# A nanobody against an ArsR family regulator, mutation by mutation

The target is an ArsR family transcriptional regulator from Nocardioides aurantiacus.

Target sequence, which may be one domain of the protein: MTVPEPTPAQTDLPAIDKVVHEPARMAILSVLDAVAEADFTFLETMLGLSKGNLSSHLTRLEVAGLITVKKSFRGRRQRTTVCITAQGRRARKEHWEQLERLHDLMRD

Starting nanobody, numbered sequentially along the chain: EVQLQASGGGLVQAGGSLRLSCAASRSLFSVVFMGWYRQAPGKQRELVASITLFGTTNYPDSVKGRFAISRDNAENTVYLQMNSLKPEDTAVYYCNTIPFSGGNFWGQGTQVTVSS

Predicted complex (target, then binder):
Amino acid sequence: MTVPEPTPAQTDLPAIDKVVHEPARMAILSVLDAVAEADFTFLETMLGLSKGNLSSHLTRLEVAGLITVKKSFRGRRQRTTVCITAQGRRARKEHWEQLERLHDLMRD
Amino acid sequence: EVQLQASGGGLVQAGGSLRLSCAASRSLFSVVFMGWYRQAPGKQRELVASITLFGTTNYPDSVKGRFAISRDNAENTVYLQMNSLKPEDTAVYYCNTIPFSGGNFWGQGTQVTVSS
Repeated sequence: MTVPEPTPAQTDLPAIDKVVHEPARMAILSVLDAVAEADFTFLETMLGLSKGNLSSHLTRLEVAGLITVKKSFRGRRQRTTVCITAQGRRARKEHWEQLERLHDLMRD
Repeated sequence: EVQLQASGGGLVQAGGSLRLSCAASRSLFSVVFMGWYRQAPGKQRELVASITLFGTTNYPDSVKGRFAISRDNAENTVYLQMNSLKPEDTAVYYCNTIPFSGGNFWGQGTQVTVSS
């Protein structure tokens, strides 16, 4: 007769936490939280990311439900507008609080 | 809560130089964006220099090669070096930051006047 050792608490991170752990995606959410919505060119400027890199991060954030992406036209030019969702604001805030707690533990 | 104080403006002759300073009440190493904007009378505020989390700087063509943004983390200060100034650079200059902790903070403006 053996009593199984208790397993540790669930170690899997929610999918949202994995998405926001990436510094570039956290930075995107922080900008969008500050300005509410932005077009693609504005985000390139604010973050200093290449078009391909930014596009990839936006796709990951959109799939996770943290932003919405709307494509429209201004004349013949395509315009991409990005907004943070309520879930995105919460995920950003929760992740920052985790980083802040880690930082406090490392101070003394 | 980040408080920003911009200084270093003044009157300068065309072709001259000025260095603007933006002192922050907190460390700037945890920011997504640091930028300098300007606004001339009757015009919209425009970005003239920025530095991002990743160290990338950005300048519009109107000031590229003449303006340089830099930061000094030990002094919690961001600088805008403005060289080869033109009368068209006359404006109120504002510093701005977006930190990871949240918010969008602006300094009070500093007047730059370039005489011909």

Every structure and every effect described here is computed, and no measured binding data are used.

## CDR3 position 100 and CDR2 position 52

The first variant carries the mutation phenylalanine 100 to tyrosine, in CDR3 of the nanobody. Predicted affinity increases, and this variant becomes the reference. In the starting design, Phe100 lies against the target's Met26, Ala27 and Trp96, while its backbone hydrogen-bonds to the target's Arg92. Tyr100 keeps all of this. Its side chain adds a hydrogen bond to the backbone of the target's Pro23 and a contact with Leu99, and its backbone gains a bond to Ser30. A likely reason for the gain is that tyrosine keeps the aromatic ring and adds a polar hydroxyl.

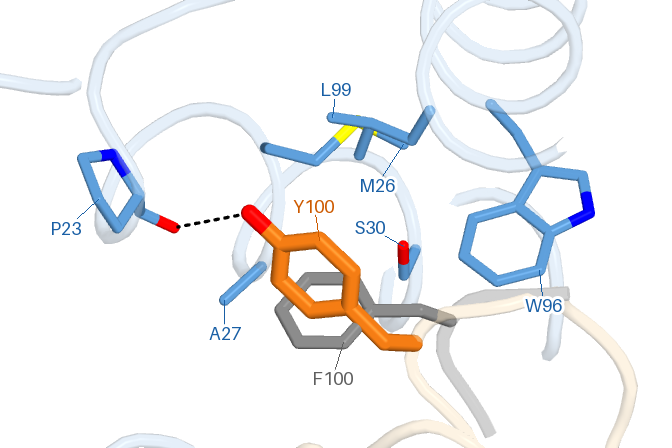
Phenylalanine 100 to tyrosine, with the old side chain in gray, the new one in orange and the target's Pro23, Met26, Ala27, Ser30, Trp96 and Leu99 in blue. The close-ups each come from a single predicted structure, whose polar contacts are dashed; only those that persist from model to model count as bonds in the text.

The next variant has threonine 52 to serine, in CDR2. Predicted affinity decreases relative to the reference, which stays as it was. Thr52 touches the target's Leu47, and its side chain hydrogen-bonds to that residue's backbone. Ser52 does both as well, so the listed contacts do not explain the drop. The lost methyl group may cost a little nonpolar contact, but that is only an inference.

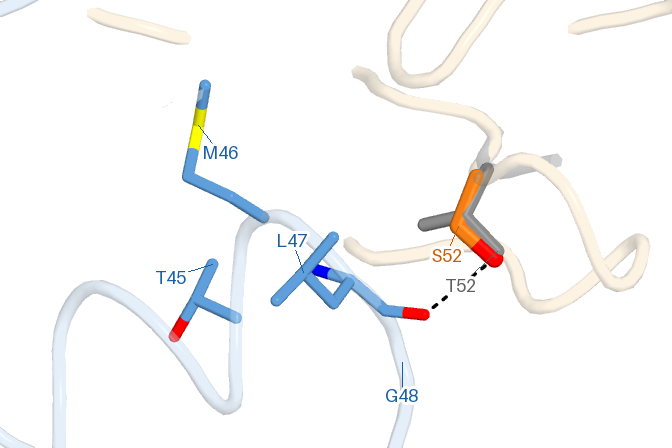
Threonine 52 to serine, near the target's Thr45, Met46, Leu47 and Gly48.

Back in CDR3, a variant changes tyrosine 100 to valine. The predicted affinity falls sharply, and the reference is kept. Before the change, Tyr100 touches the target's Met26, Ala27, Trp96 and Leu99 and bonds to the backbone of Pro23. With Val100, the model finds no placement reliable enough to read contacts from. Valine is nonpolar but has no aromatic ring, which probably matters beside these residues.

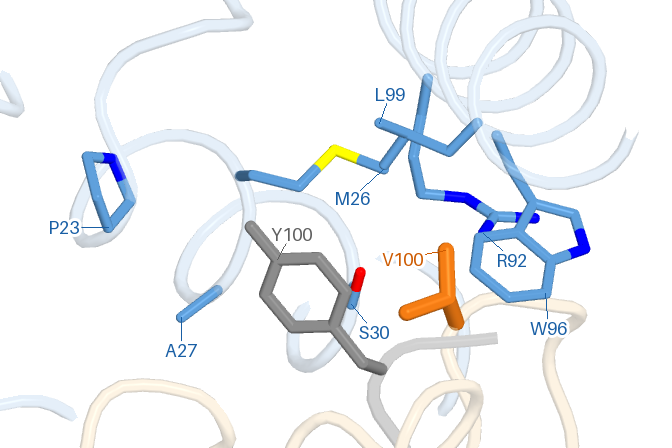
Tyrosine 100 to valine, with the target's Pro23, Met26, Ala27, Ser30, Arg92, Trp96 and Leu99.

## CDR2 position 50, alone and with position 100

Here the mutation is serine 50 to valine, in CDR2. Predicted affinity increases, and the valine is carried forward in a new reference. Ser50 only grazes the target's Thr45, whereas Val50 sits firmly against both Thr45 and Met46. Nearby, the nanobody's Phe33 gains contact with the target's Val31, its Leu47 reaches Met46, and the Asn58 side chain bonds to the backbone of Thr45. Some hydrogen bonds disappear in exchange, including those from Thr56 to Gly48 and from the Tyr100 backbone to Ser30. A nonpolar side chain plausibly suits the neighborhood of Met46 better than a small polar one.

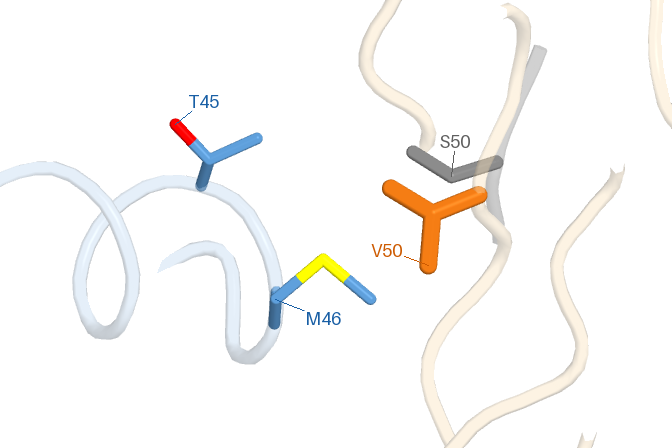
Serine 50 to valine, beside the target's Thr45 and Met46.

The following variant combines two mutations, valine 50 to serine and tyrosine 100 to proline. Its predicted affinity decreases by a large margin, so the reference does not change. In the reference, Val50 touches the target's Thr45 and Met46, while Tyr100 covers Met26, Ala27 and Trp96 and bonds to Arg92 through its backbone. The variant has no dependable pose, so neither new residue can be examined. Serine 50 alone would merely restore the previous reference, a smaller step down, which suggests that proline 100 adds to the loss.

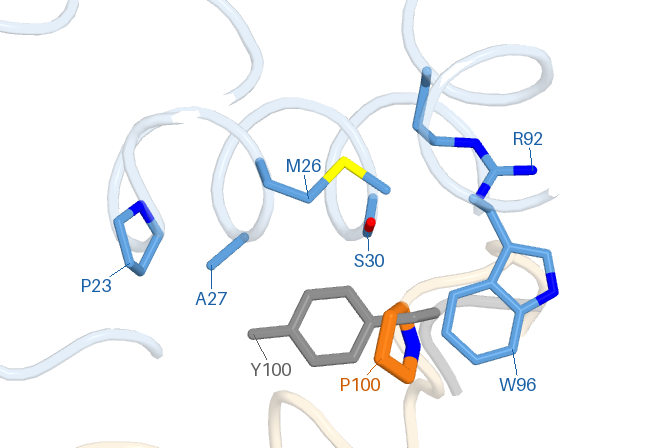
Tyrosine 100 to proline, laid onto the earlier design's pose, with the target's Pro23, Met26, Ala27, Ser30, Arg92 and Trp96.

## CDR1, and positions 58 and 101

Two CDR1 mutations come together in this variant: leucine 28 to glycine and phenylalanine 33 to tryptophan. A large decrease in predicted affinity follows, and the reference stands. Residue 28 has no lasting contact with the target either before or after. Phe33 rests against the target's Val31 and Met46, but Trp33 keeps only Met46, and Val50 loses Thr45. The bulkier tryptophan may fit less well, yet these modest losses hardly account for so large a fall, and the two mutations cannot be told apart.

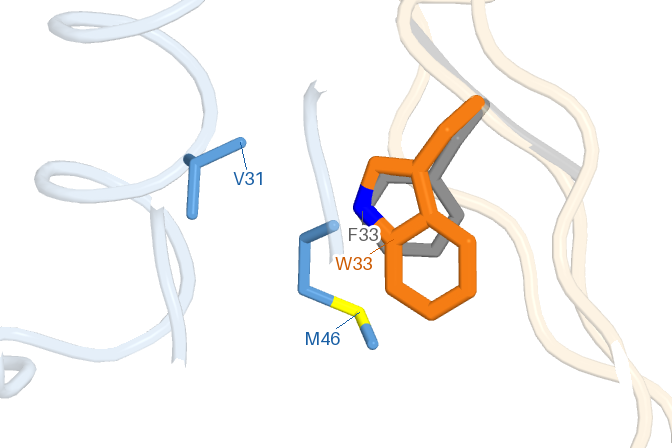
Phenylalanine 33 to tryptophan, with the target's Val31 and Met46.

The next pair is asparagine 58 to lysine, in CDR2, and serine 101 to threonine, in CDR3. Predicted affinity decreases, and the reference is retained. Asn58 bonds through its side chain to the backbone of the target's Thr45; Lys58 touches Thr45 without that bond. At position 101, serine and threonine both contact the target's Trp96. Elsewhere, Phe33 loses Val31 and Val50 loses Thr45. Losing the asparagine's hydrogen bond may contribute, but the pair does not show how much each mutation matters.

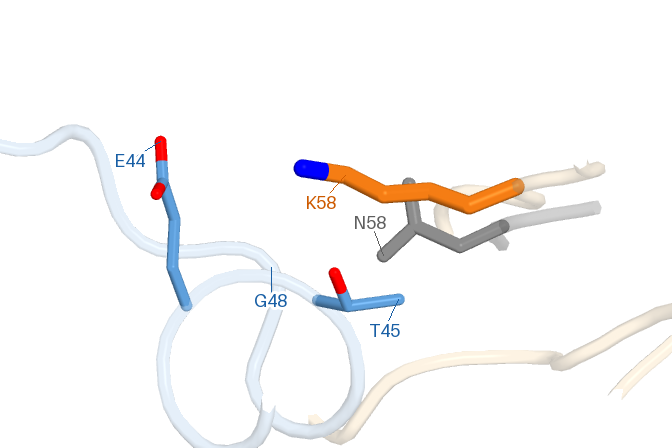
Asparagine 58 to lysine, near the target's Glu44, Thr45 and Gly48.

## CDR2 positions 50 and 52 with CDR3 position 100

This variant joins threonine 52 to leucine with tyrosine 100 to proline. It is predicted to bind far more weakly than the reference, which remains in place. Thr52 touches the target's Leu47, and Tyr100 holds its contacts with Met26, Ala27 and Trp96. No trustworthy arrangement emerges for the double variant, so its contacts stay unknown. Leucine removes a polar group and proline removes an aromatic ring; either change, or both, could be responsible.

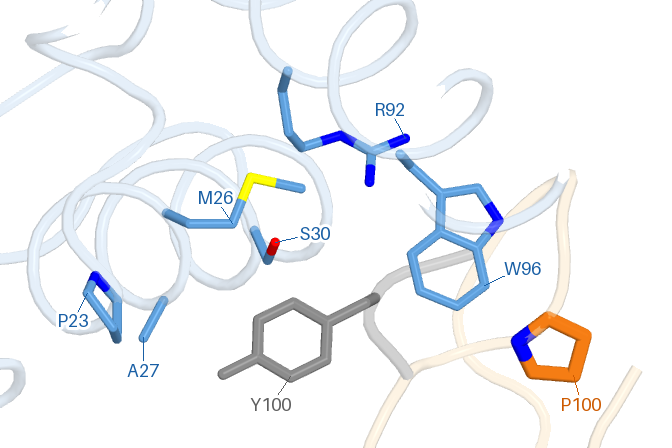
Tyrosine 100 to proline, laid onto the earlier design's pose, with the target's Pro23, Met26, Ala27, Ser30, Arg92 and Trp96.

Next comes a single mutation, valine 50 to leucine. Predicted affinity decreases strongly, and valine stays in the reference. Leu50 still touches the target's Met46 but loses Thr45. Around it, Phe33 gives up Val31 and the nanobody's Leu47 gives up Met46, although the Tyr100 side chain regains its bond to the backbone of Pro23. Leucine is as nonpolar as valine but larger, so size is the likelier problem here.

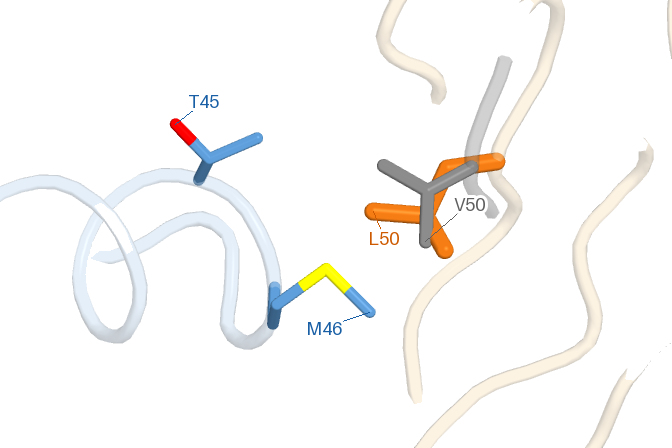
Valine 50 to leucine, beside the target's Thr45 and Met46.

At position 100, the mutation is tyrosine to serine. This brings a large decrease in predicted affinity, and the reference holds. Tyr100 is in contact with the target's Met26, Ala27 and Trp96. The model gives no reliable view of Ser100. Serine retains a hydroxyl but has no ring, so a polar group by itself probably cannot replace the aromatic surface.

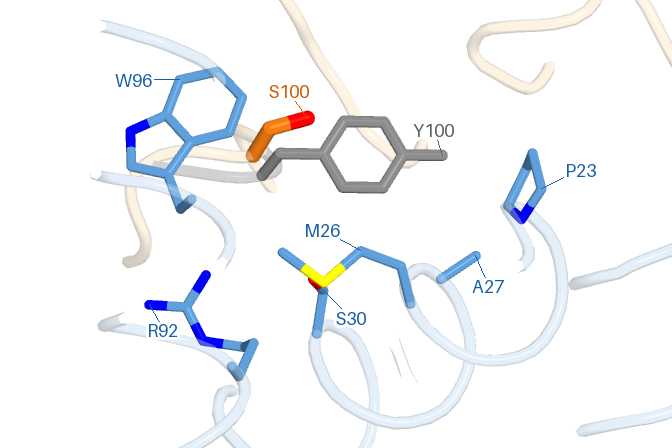
Tyrosine 100 to serine, with the target's Pro23, Met26, Ala27, Ser30, Arg92 and Trp96.

## CDR2 positions 52 and 53, and CDR3 position 100

A CDR2 variant pairs threonine 52 to serine with leucine 53 to threonine. Predicted affinity increases, and both mutations enter the new reference. Thr52 touches the target's Leu47; Ser52 keeps that contact and adds a side-chain hydrogen bond to the Leu47 backbone. Leu53 grazes the target's Ala27, while Thr53 has no steady partner. Phe54 now also reaches Ala27, and the Thr56 side chain bonds to the backbone of Leu47. The added hydrogen bonds offer a plausible reason. Serine 52 alone lowers the prediction in the earlier background, with Ser50 and Leu53, so the gain cannot be assigned to either mutation.

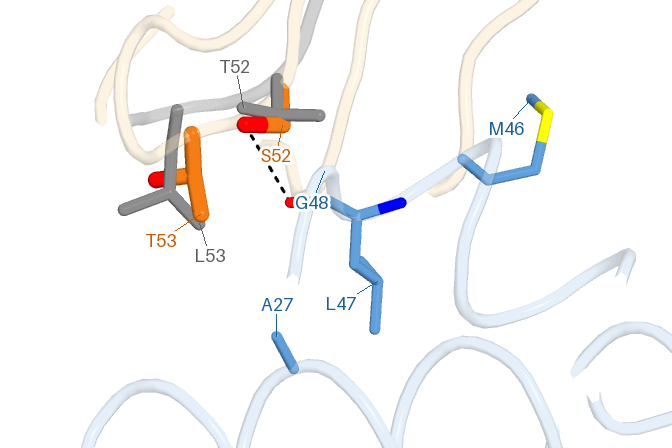
Threonine 52 to serine and leucine 53 to threonine, with the target's Ala27, Met46, Leu47 and Gly48.

With that reference, tyrosine 100 is changed to isoleucine. The predicted affinity drops by a large amount, and tyrosine is kept. The nanobody shifts on the target. Ile100 keeps the backbone bond to the target's Arg92 and gains one to Ser30, which it also touches, but the contacts with Met26, Ala27 and Trp96 are gone. Ser52 loses both its contact with Leu47 and its bond to that residue's backbone. Isoleucine is bulky and nonpolar, so the missing aromatic ring is the more probable cause.

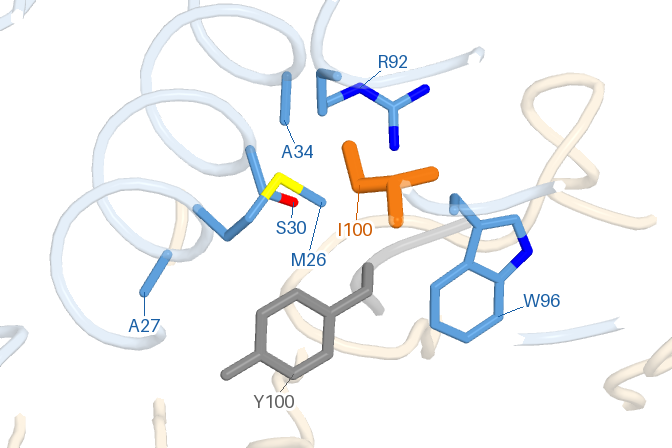
Tyrosine 100 to isoleucine, with the target's Met26, Ala27, Ser30, Ala34, Arg92 and Trp96.

## CDR1 position 26, and CDR3 positions 104 and 101

The mutations here are arginine 26 to asparagine, in CDR1, and asparagine 104 to isoleucine, in CDR3. Predicted affinity is essentially unchanged, and the reference is not replaced. Arg26 makes only a marginal contact with the target's Glu100, which Asn26 lacks. Asn104 skims Ala34 and Val35, and Ile104 skims Ala34 alone. Val32 also loses its contact with Val31. Such slight contacts probably contribute little, though two small opposing effects could also cancel.

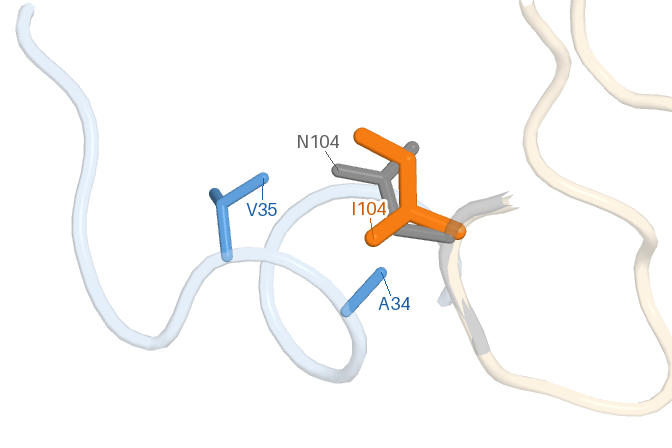
Asparagine 104 to isoleucine, with the target's Ala34 and Val35.

In CDR3, a variant replaces serine 101 with asparagine. Predicted affinity decreases greatly, and the serine remains. Ser101 sits against the target's Trp96. For Asn101 the predicted placement is too uncertain to interpret. Asparagine is larger than serine and carries a polar amide, which may be poorly suited to a place beside this aromatic residue.

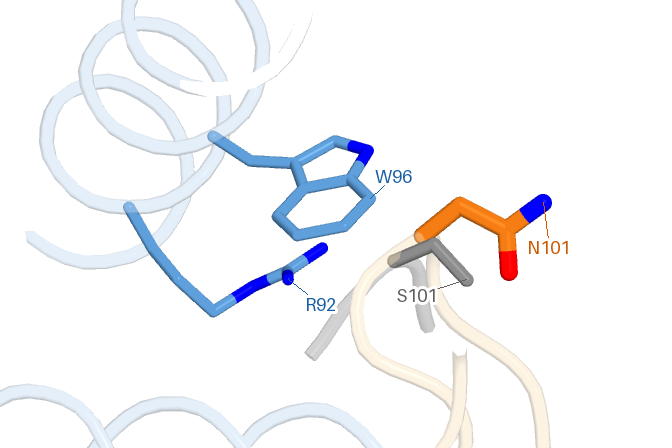
Serine 101 to asparagine, with the target's Arg92 and Trp96.

## CDR2 positions 52 and 54, and CDR3 position 100

Serine 52 to leucine and tyrosine 100 to arginine are tested together. The result is a large decrease in predicted affinity, with no change to the reference. Ser52 touches the target's Leu47 and bonds to its backbone, while Tyr100 lies on Met26, Ala27 and Trp96. The variant yields no pose that can be relied on. Arginine puts a positive charge where an aromatic ring had met largely nonpolar residues, a probable handicap, but the share due to leucine 52 is unknown.

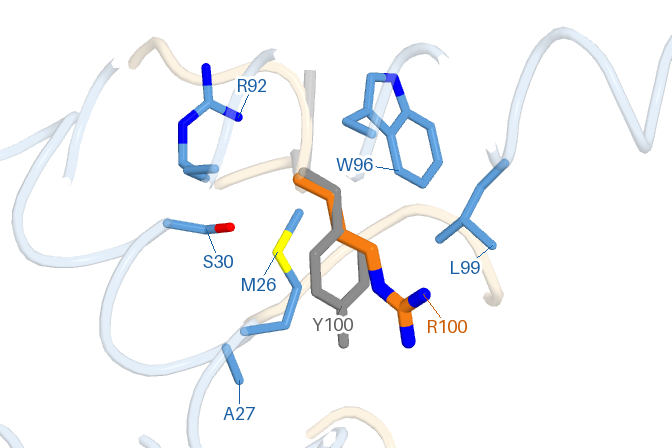
Tyrosine 100 to arginine, laid onto the earlier design's pose, with the target's Met26, Ala27, Ser30, Arg92, Trp96 and Leu99.

The next mutation is phenylalanine 54 to serine, in CDR2. Predicted affinity decreases by a wide margin, and the reference keeps its phenylalanine. Phe54 touches the target's Pro23, Ala24, Ala27 and Leu49, whereas Ser54 has no steady contact. The nanobody also shifts: Val32 loses Ala27 and Val31, and Ser52 loses its bond to the Leu47 backbone. A small polar side chain likely cannot replace the broad nonpolar surface of phenylalanine.

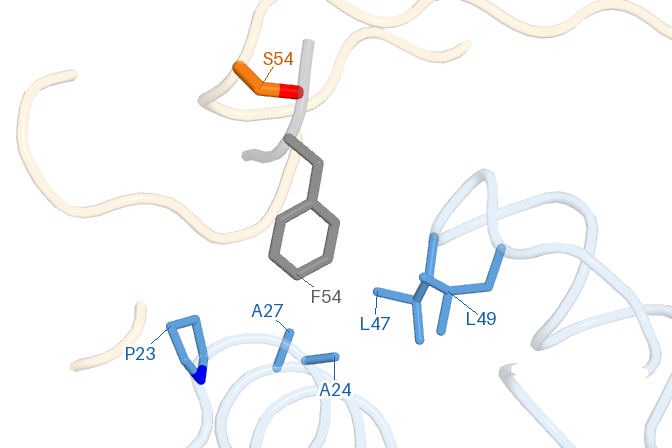
Phenylalanine 54 to serine, with the target's Pro23, Ala24, Ala27, Leu47 and Leu49.

## The best design

The best design is the reference carrying valine 50, serine 52, threonine 53 and tyrosine 100. Its predicted affinity is far higher than that of the starting nanobody.

Best design: EVQLQASGGGLVQAGGSLRLSCAASRSLFSVVFMGWYRQAPGKQRELVAVISTFGTTNYPDSVKGRFAISRDNAENTVYLQMNSLKPEDTAVYYCNTIPYSGGNFWGQGTQVTVSS

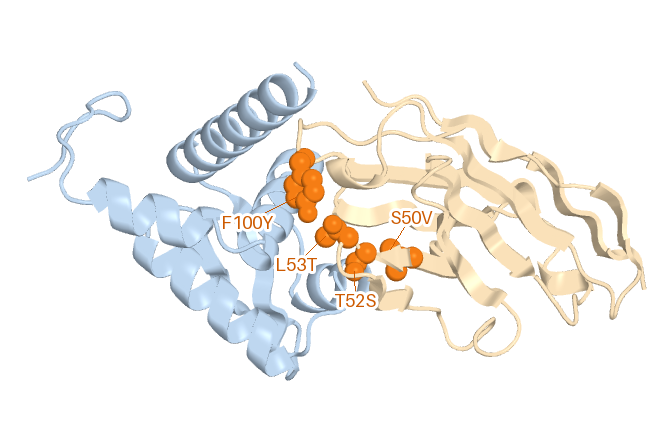
The whole final complex, with the target in pale blue, the nanobody in pale orange and the side chains that differ from the start as orange spheres.

## What this target wants from a binder

The predictions favor an aromatic side chain at position 100, facing the target's Met26, Ala27 and Trp96. Tyrosine is preferred to phenylalanine; valine, isoleucine and serine each bring a large loss alone, and proline and arginine do so in combinations. Position 54 also favors a large aromatic residue, with phenylalanine covering Pro23, Ala24, Ala27 and Leu49, and serine is best avoided there.

Position 50 calls for a nonpolar side chain of moderate size near Met46: valine is favored over both the smaller serine and the larger leucine. At position 52, a small hydroxyl-bearing residue can bond to the Leu47 backbone. Serine is favored only alongside threonine 53 in the later background, and leucine 52 appears only in pairs that fare badly.

Serine 101 beside Trp96 is worth keeping, since asparagine is strongly disfavored. Phenylalanine 33 and asparagine 58 also look worth keeping, but their replacements were tested only in pairs, so that advice is tentative. Positions 26 and 104 seem more tolerant, at least when changed together.